# Side-chain changes in a nanobody designed against a RelE/ParE family toxin

Target, a type II toxin-antitoxin system RelE/ParE family toxin from Bacillota (possibly a single domain): MMDTFSVVFYETLSGDKPAKVFLNELSDKQRAKTIRDLKILELYGNRLREPQSKYLEEGIYELRTKQGSNISSILYFFFVGKCIVLTNGFVKKSMKTPKDAITLAVKYKKDYIERYR

Starting nanobody (VHH): QVQLVESGGGSVQAGGSLRLSCAASGNVGDLNLMGWFRQGPGKEREGVASIILSDGRTYYTDSVKGRFTISQDNAKNTIYLQMNSLKPEDTAMYFCAGSLFLGIPRLRPQVYDYWGRGTQVTVSS

Computed backbone of the complex, before any changes:
Amino acid sequence: MMDTFSVVFYETLSGDKPAKVFLNELSDKQRAKTIRDLKILELYGNRLREPQSKYLEEGIYELRTKQGSNISSILYFFFVGKCIVLTNGFVKKSMKTPKDAITLAVKYKKDYIERYR
Amino acid sequence: QVQLVESGGGSVQAGGSLRLSCAASGNVGDLNLMGWFRQGPGKEREGVASIILSDGRTYYTDSVKGRFTISQDNAKNTIYLQMNSLKPEDTAMYFCAGSLFLGIPRLRPQVYDYWGRGTQVTVSS
């Protein structure tokens, strides 16, 4: 228990938190399941594996939560001190992750690291 | 989606007591961690105490241990900060904060996403 990770939302320079906005826009059922999975990610950290978590590229991981035919996905990266930073999220119908979502997460990661070295 | 409203601030002489309250409303079931922060004149916001809502574990900054107690009333979606043996150094604006996640360190402002407007506590010597 004492080795839990810290989960935080990335915040843009304008003050927006894209992953938080995404969570708030989900249906009640999908949001509840996604928050449950995020709490599991907080507990397991880098030990979470497929099918819940998938490594993509450039240090970006994907947390996947199924509700019916939809998958809610949140992209994240690890930062110093057992920190997990949630960058952005999307809903998809298949296991394929959109390239533009990955590109955005990488951009957010670089911004975060630059601001919080 | 979550609003936090503090109350119970005021002025008190050194050695006195105050009890702060923070009522949460909105999607309160989403919260997992709540805490109290304070900001004195010319100082940065610092963590005071936090509580894990699901199991009641508490955390305190060293300067308040033994004097302050954080607690919760789940039925009212409210946390409290009982402040005893107050010192002039405790004078600050006190803020309630909340997080969806447990957060580590639990007294770092960056792990909290919801903030109240604050309530002033003034301790005179």
């Amino acid at each position: 228990m004492m080795d839990t990770f810290s989960v935080v939302f990335y915040e843009t320079l304008s003050g927006d938190k894209p992953a938080k906005v995404f969570l708030n826009e989900l249906s009640d059922k999908q949001r509840a399941k996604t928050i449950r999975d995020l709490k599991i990610l907080e507990l397991y950290g880098n030990r979470l594996r497929e099918p819940q978590s998938k490594y993509l590229e450039e240090g970006i991981y994907e947390l996947r939560t199924k509700q019916g035919s939809n998958i809610s996905s949140i992209l994240y990266f690890f930062f110093v001190g057992k920190c997990i930073v949630l960058t952005n999220g999307f809903v998809k119908k298949s296991m394929k992750t959109p390239k533009d979502a990955i590109t955005l997460a990488v951009k957010y990661k670089k911004d975060y690291i630059e601001r919080y070295r | 989606q979550v609003q936090l409203v503090e109350s119970g601030g005021g002025s008190v002489q050194a050695g006195g007591s105050l009890r702060l309250s923070c009522a949460a409303s909105g999607n309160v079931g989403d919260l997992n961690l709540m805490g109290w922060f304070r900001q004195g004149p010319g100082k940065e916001r610092e963590g005071v105490a936090s509580i894990i809502l699901s199991d009641g574990r508490t955390y305190y900054t060293d300067s308040v241990k033994g004097r302050f107690t954080i607690s919760q009333d789940n039925a009212k979606n409210t946390i409290y900060l009982q402040m005893n043996s107050l010192k002039p150094e405790d004078t600050a604006m006190y803020f309630c904060a909340g997080s969806l996640f447990l957060g580590i360190p639990r007294l770092r402002p960056q792990v909290y996403d919801y903030w109240g407007r604050g309530t002033q506590v003034t301790v005179s010597s």

The site combines a target strand spanning Ser6 to Phe9, nearby loops, and a helical surface that includes Lys20, Arg31, Ile35, Leu38, Lys39 and Glu42. The starting nanobody meets it mainly through CDR3, with further contacts from CDR1 and the N-terminus. Residues are numbered sequentially along each chain, not by an antibody scheme.

All structures and binding outcomes described here come from computation, and none is an experimental measurement. Each mutant is made from, and compared with, the current lead, which is initially the starting nanobody.

## 1. Positions 32, 101 and 113

With valine in place of Asn32, serine in place of Phe101 and threonine in place of Asp113, predicted affinity is lower. In the lead, Asn32 rests on target Lys39, Phe101 packs against target Val7, Phe9, Leu38 and Glu42, and Asp113 touches target Phe9 and makes a backbone hydrogen bond to target Lys20. The mutant cannot be placed reliably on the target. Losing the aromatic ring is a plausible cause, but the changes are not separated.

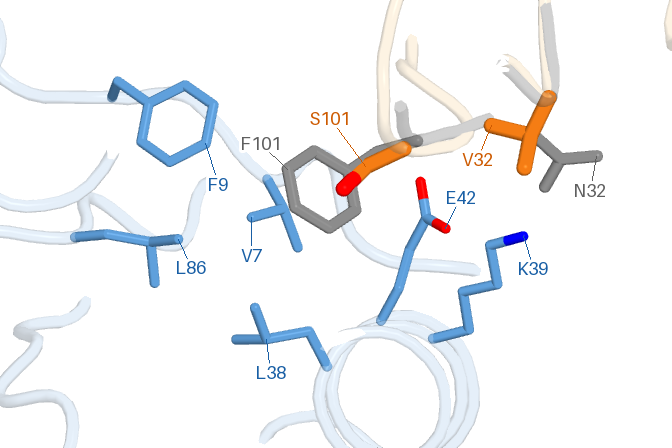
Serine in place of Phe101 and valine in place of Asn32, overlaid on the earlier pose near target Val7, Phe9, Leu38 and Lys39, with old side chains gray, new ones orange and target residues blue. Throughout, dashed lines are the polar contacts of just the one model drawn; the description keeps to bonds found in a majority of the models.

## 2. Position 101

Leucine in place of Phe101 decreases predicted affinity, and no dependable pose emerges. Leucine is hydrophobic too, but it is smaller and lacks a flat face. The patch around target Val7 and Leu38 therefore seems to need the ring's size or shape as well as its nonpolar character.

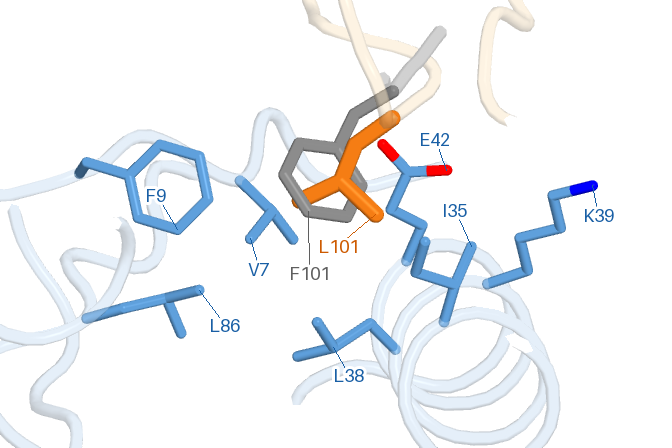
Leucine in place of Phe101, with target Val7, Phe9, Leu38 and Glu42.

## 3. Positions 100, 102 and 110

A mutant with asparagine in place of Leu100 and arginine in place of both Leu102 and Gln110 comes out behind in the prediction. In the lead, Leu100 lies against target Phe9, the Leu102 backbone hydrogen-bonds to target Glu42, and Gln110 only grazes target Val8. The mutant's binding mode is uncertain. A polar residue at 100 may weaken hydrophobic packing, although either arginine could also contribute.

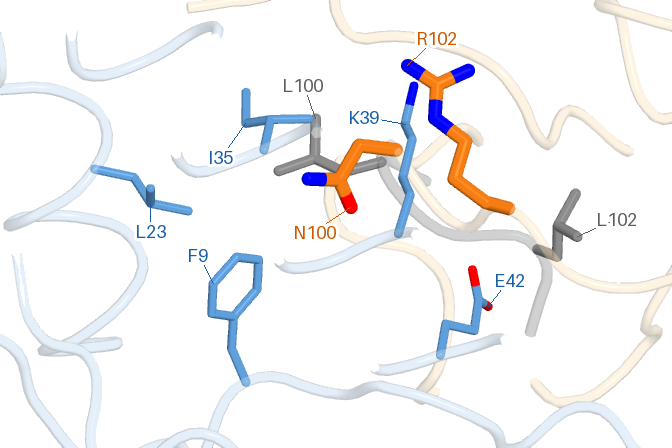
Asparagine in place of Leu100 and arginine in place of Leu102, overlaid on the earlier pose near target Phe9, Ile35 and Glu42.

## 4. Position 114

With lysine in place of Tyr114, the nanobody is predicted to bind worse. The tyrosine packs against target Lys20, whereas the mutant yields no trustworthy complex. Putting a positive charge beside that lysine probably turns a favorable contact into a repulsive one.

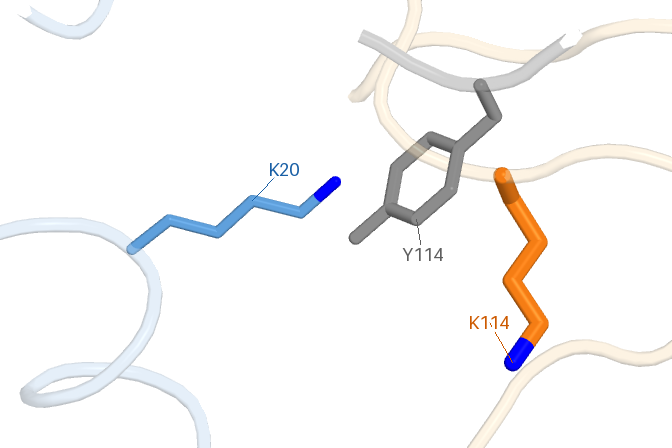
Lysine in place of Tyr114, with target Lys20.

## 5. Position 32

Glutamate in place of Asn32 increases predicted affinity. The asparagine in CDR1 merely touches target Lys39, while the longer, negatively charged glutamate forms a salt bridge with it, a likely source of the gain. Binder Asp30 also acquires a backbone hydrogen bond to Lys39, and binder Leu100 now packs on target Ile35. This mutant becomes the current lead.

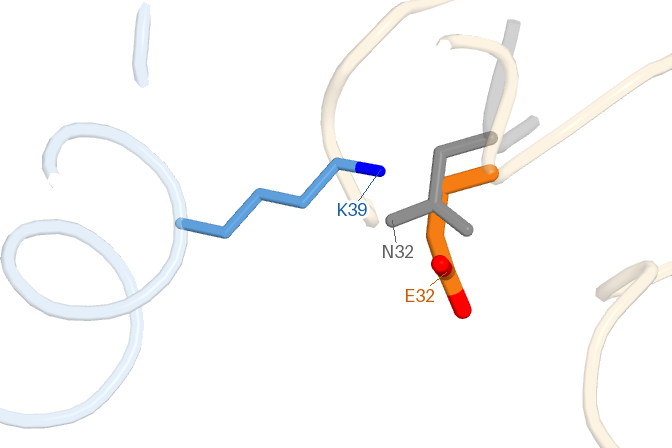
Glutamate in place of Asn32, with target Lys39.

## 6. Position 104

Histidine in place of Ile104 comes out ahead in the prediction. Isoleucine packs on target Thr4 and makes a backbone hydrogen bond to target Ser6. Histidine keeps both, reaches target Met2 and adds a hydrogen bond to Thr4, suggesting that a polar ring suits this edge of the site. The Asp30 backbone bond to target Lys39 and the Phe101 contact with target Glu42 are lost. The current lead now carries Glu32 and His104.

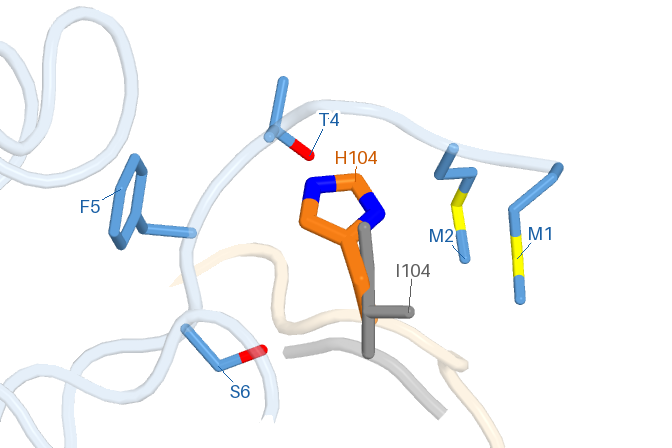
Histidine in place of Ile104, with target Met2, Thr4 and Ser6.

## 7. Position 101

Predicted affinity is much lower with asparagine in place of Phe101. The lead's ring covers target Val7, Phe9 and Leu38, but the mutant has no well-defined position on the target. A small amide would presumably leave these nonpolar residues poorly covered and find few hydrogen-bonding partners among them.

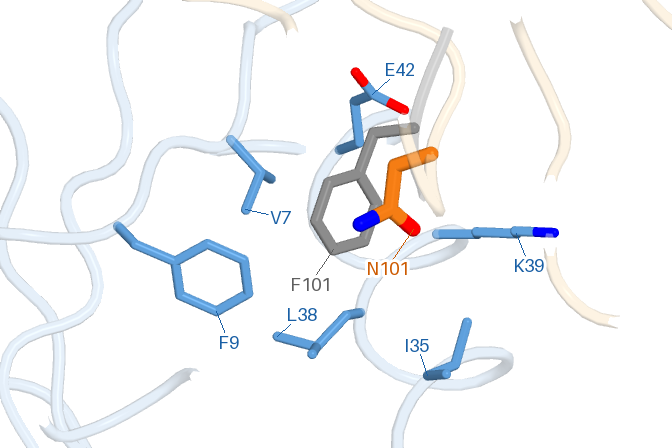
Asparagine in place of Phe101, overlaid on the earlier pose near target Val7, Phe9 and Leu38.

## 8. Position 101

Leucine in place of Phe101, now alongside Glu32 and His104, is predicted to bind far worse. As in mutant 2, no reliable pose is found. The contacts added elsewhere apparently cannot compensate for removing the ring from target Val7, Phe9 and Leu38.

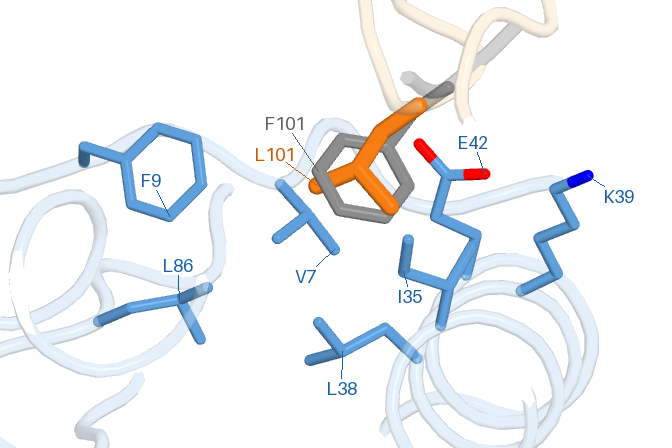
Leucine in place of Phe101, with target Val7, Phe9, Ile35 and Leu38.

## 9. Positions 102, 103 and 113

With tyrosine in place of Leu102, phenylalanine in place of Gly103 and proline in place of Asp113, predicted affinity decreases sharply. The lead's backbone at 102 and 103 hydrogen-bonds to target Glu42. Its Asp113 touches target Phe9, forms a salt bridge with target Lys17 and makes a backbone bond to target Lys20. Bulky rings could crowd the loop, and proline removes the charge and constrains the backbone. Without a credible pose, these explanations cannot be distinguished.

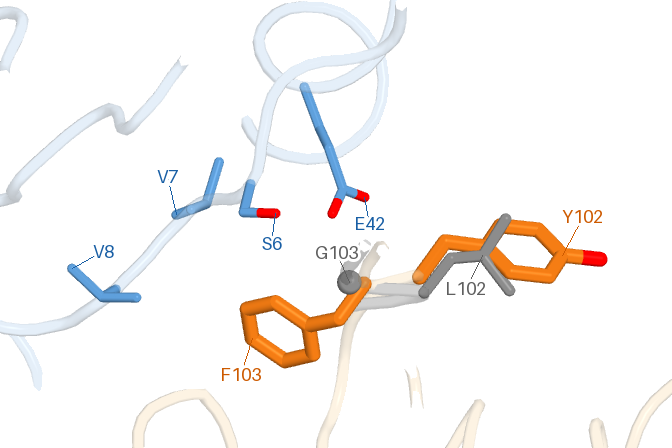
Tyrosine in place of Leu102 and phenylalanine in place of Gly103, overlaid on the earlier pose near target Ser6, Val7 and Glu42.

## 10. Positions 104, 108 and 114

Tyrosine in place of His104, lysine in place of Arg108 and serine in place of Tyr114 leave predicted affinity essentially unchanged. Tyr104 keeps the backbone bond to target Ser6 but touches target Asp3 instead of Met2 and Thr4. Neither residue at 108 makes a lasting contact. Ser114 replaces packing on target Lys20 with a hydrogen bond, and binder Asp113 loses its salt bridge to target Lys17. Gains and losses may cancel, and the lead is retained.

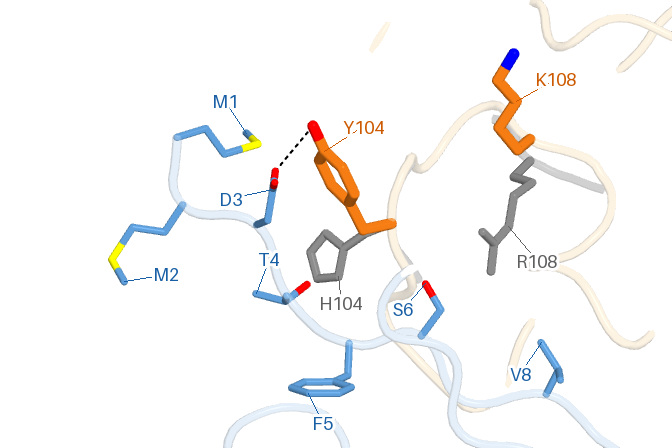
Tyrosine in place of His104 and lysine in place of Arg108, with target Met2, Asp3, Thr4, Ser6 and Val8.

## 11. Position 101

Glutamate in place of Phe101 falls far behind in the prediction, which gives no convincing complex. The change would set a carboxylate against the nonpolar target residues Val7, Phe9 and Leu38, close to the like charge of target Glu42. Lost packing and a poorly accommodated charge probably both contribute.

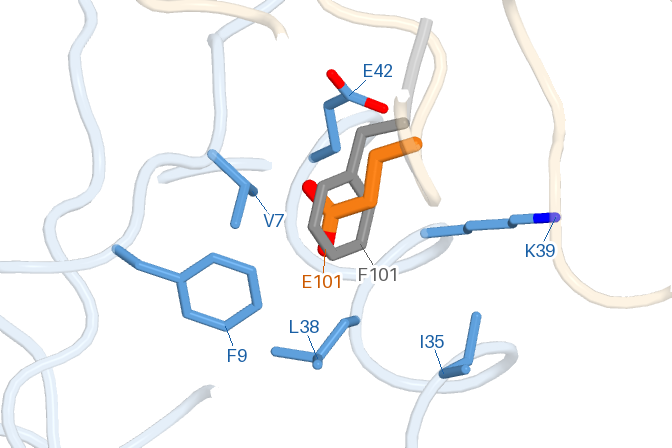
Glutamate in place of Phe101, overlaid on the earlier pose near target Val7, Phe9, Leu38 and Glu42.

## 12. Position 105

With aspartate in place of Pro105, the mutant ranks about level with the lead. Proline touches target Met2, whereas aspartate has no persistent partner. The neighboring His104 trades its contacts with target Thr4 for packing on target Phe5 and Ser6 and a further hydrogen bond to Ser6. The rearrangement appears to be an even exchange, and the lead keeps Pro105.

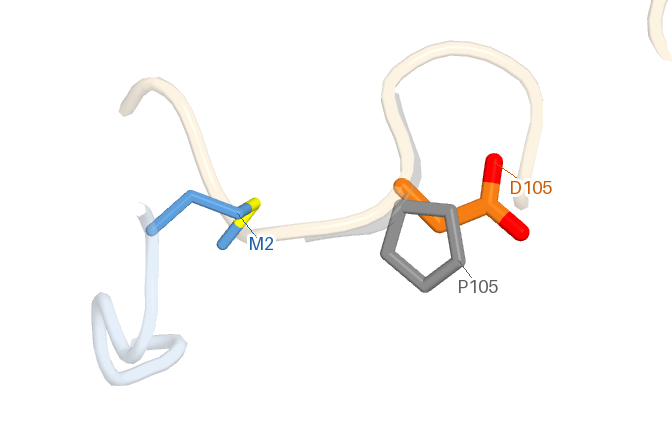
Aspartate in place of Pro105, with target Met2.

## 13. Positions 102, 104 and 114

Combining tyrosine in place of Leu102, tryptophan in place of His104 and lysine in place of Tyr114 gives much lower predicted affinity. In the lead, these positions contact target Glu42, the Met2 to Ser6 segment, and Lys20, respectively. The mutant's placement is unresolved. Lys114 is a suspect because it is unfavorable alone in mutant 4, but the larger rings may also fit poorly.

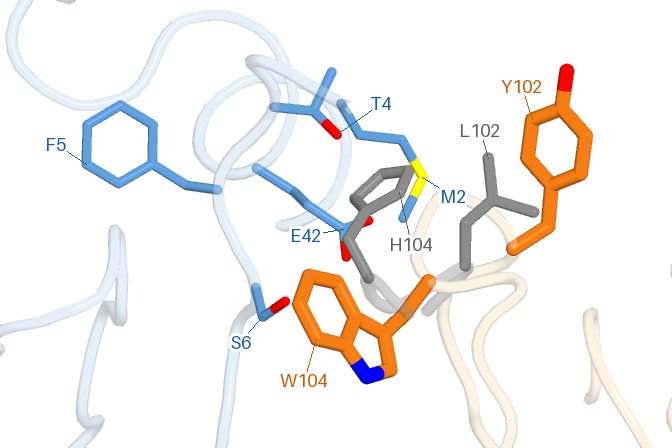
Tyrosine in place of Leu102 and tryptophan in place of His104, overlaid on the earlier pose near target Thr4, Ser6 and Glu42.

## 14. Position 103

Leucine in place of Gly103 greatly decreases predicted affinity. The glycine backbone hydrogen-bonds to target Glu42, and with leucine the complex is no longer modelled with confidence. A branched, nonpolar side chain may sit badly beside this acid and the polar backbone of the target strand, or it may distort the loop.

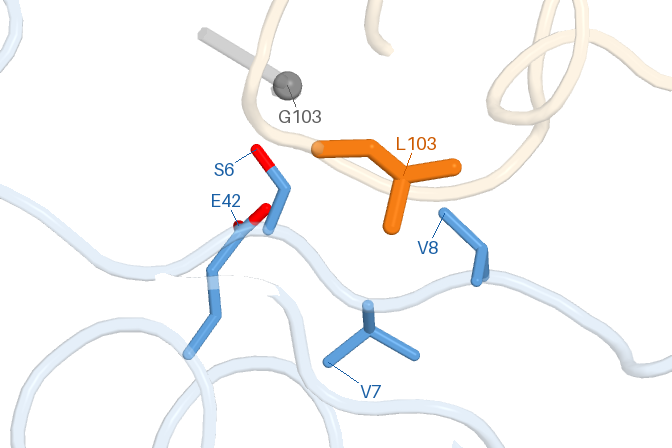
Leucine in place of Gly103, with target Ser6, Val7, Val8 and Glu42.

## 15. Positions 27, 103 and 105

With glutamate in place of Asn27, asparagine in place of Gly103 and aspartate in place of Pro105, predicted affinity is much higher. Glu27 turns a hydrogen bond with target Arg31 into a salt bridge, despite the nearby like charge of target Asp28. Asn103 keeps the backbone bond to target Glu42, packs on target Ser6 and hydrogen-bonds to the backbone of target Val7. Asp105 gives up target Met2 and only brushes Ser6.

Elsewhere, binder Asp30 loses its salt bridge to target Arg31 and regains its backbone bond to target Lys39. Phe101 exchanges target Phe9 for Glu42, and His104 packs on target Phe5 while losing its hydrogen bond to Thr4.

Because Asp105 alone makes little difference, the gain probably involves Glu27, Asn103 or the combination. Asparagine is close to leucine in size, so the contrast with mutant 14 suggests that polarity matters at 103. All three changes enter the current lead.

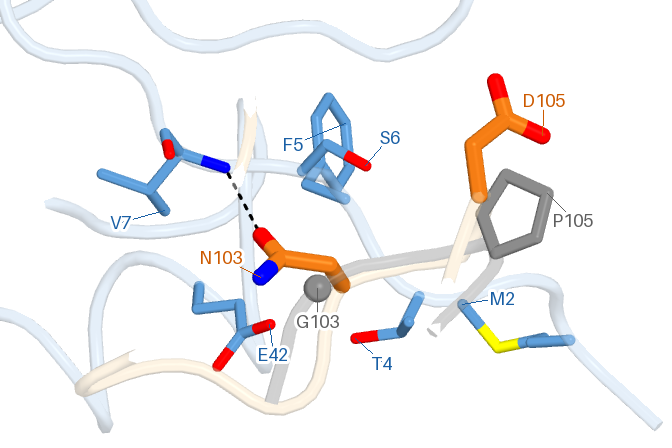
Asparagine in place of Gly103 and aspartate in place of Pro105, with target Met2, Ser6, Val7 and Glu42.

## 16. Positions 27, 32 and 108

A mutant with tryptophan in place of both Glu27 and Glu32, and tyrosine in place of Arg108, is predicted to bind much worse. Trp27 packs on target Arg31 and Ile35, and Trp32 on target Lys39, but the glutamates' salt bridges are gone. Tyr108 loses the arginine's marginal contact with target Val8, and His104 loses a hydrogen bond to the backbone of target Lys82. The likeliest reading is that aromatic packing cannot replace charge pairing on this basic surface, although no change is isolated.

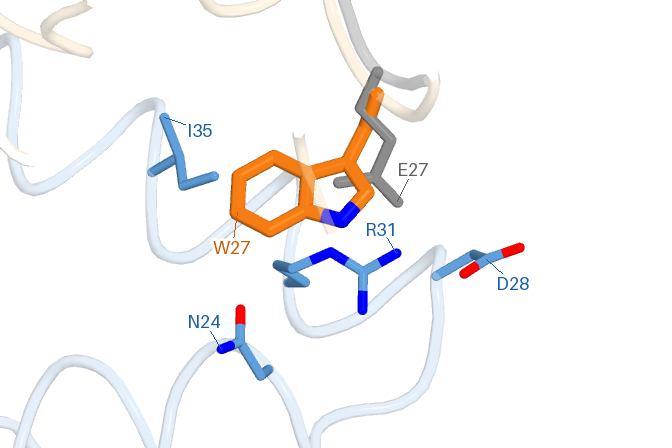
Tryptophan in place of Glu27, with target Asn24, Asp28, Arg31 and Ile35.

## 17. Position 102

Isoleucine in place of Leu102 has no appreciable effect on predicted affinity. Both residues hydrogen-bond to target Glu42 through the backbone, which an exchange between similar side chains would be expected to preserve. The lead keeps Leu102.

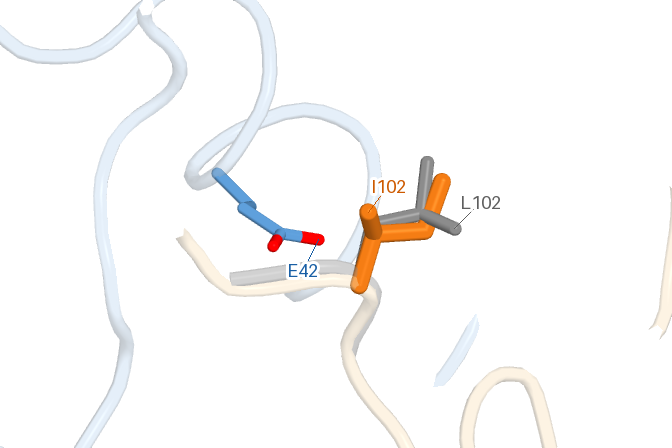
Isoleucine in place of Leu102, with target Glu42.

## Final design and what the target favors

Mutant 15 is the best design overall. It carries Glu27, Glu32, Asn103, His104 and Asp105, has a confidently modelled interface, and is predicted to bind far better than the starting nanobody.

Final sequence: QVQLVESGGGSVQAGGSLRLSCAASGEVGDLELMGWFRQGPGKEREGVASIILSDGRTYYTDSVKGRFTISQDNAKNTIYLQMNSLKPEDTAMYFCAGSLFLNHDRLRPQVYDYWGRGTQVTVSS

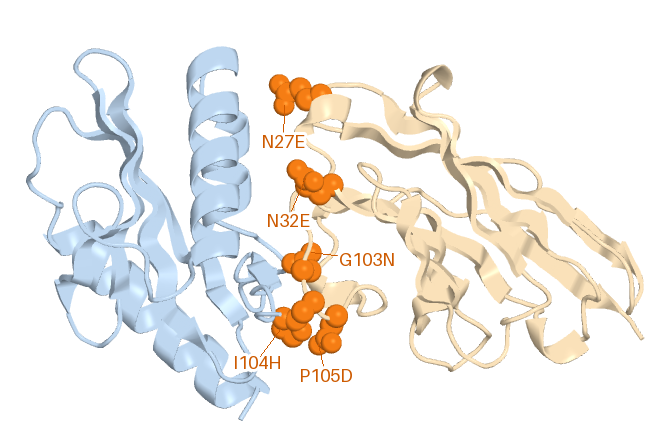
The whole final complex, with the target pale blue, the nanobody pale orange and side chains that differ from the start shown as orange spheres.

The predictions favor a hydrophobic center flanked by polar contacts. Binder Phe101 appears to be the anchor, lying against target Val7, Leu38, Lys39 and Glu42, with Leu100 beside it on target Ile35. The binder backbone at 102 and 103 bonds to target Glu42, and either leucine or isoleucine serves at 102.

Along the target strand, the predictions favor hydrogen-bonding side chains: Asn103 for the Val7 backbone, and His104 for Ser6 and the backbone of Gly81 and Lys82. In CDR1 they favor acidic residues, with Glu32 facing target Lys39 and Glu27 facing target Arg31, though the latter is supported only in combination. Binder Asp113 maintains contact with target Phe9 and Lys20, while positions 105 and 108 appear to contribute little directly.

The changes to avoid, according to these predictions, are smaller or polar replacements for Phe101, bulky nonpolar residues at 103, lysine at 114 opposite target Lys20, and exchanging the CDR1 glutamates for large aromatic rings.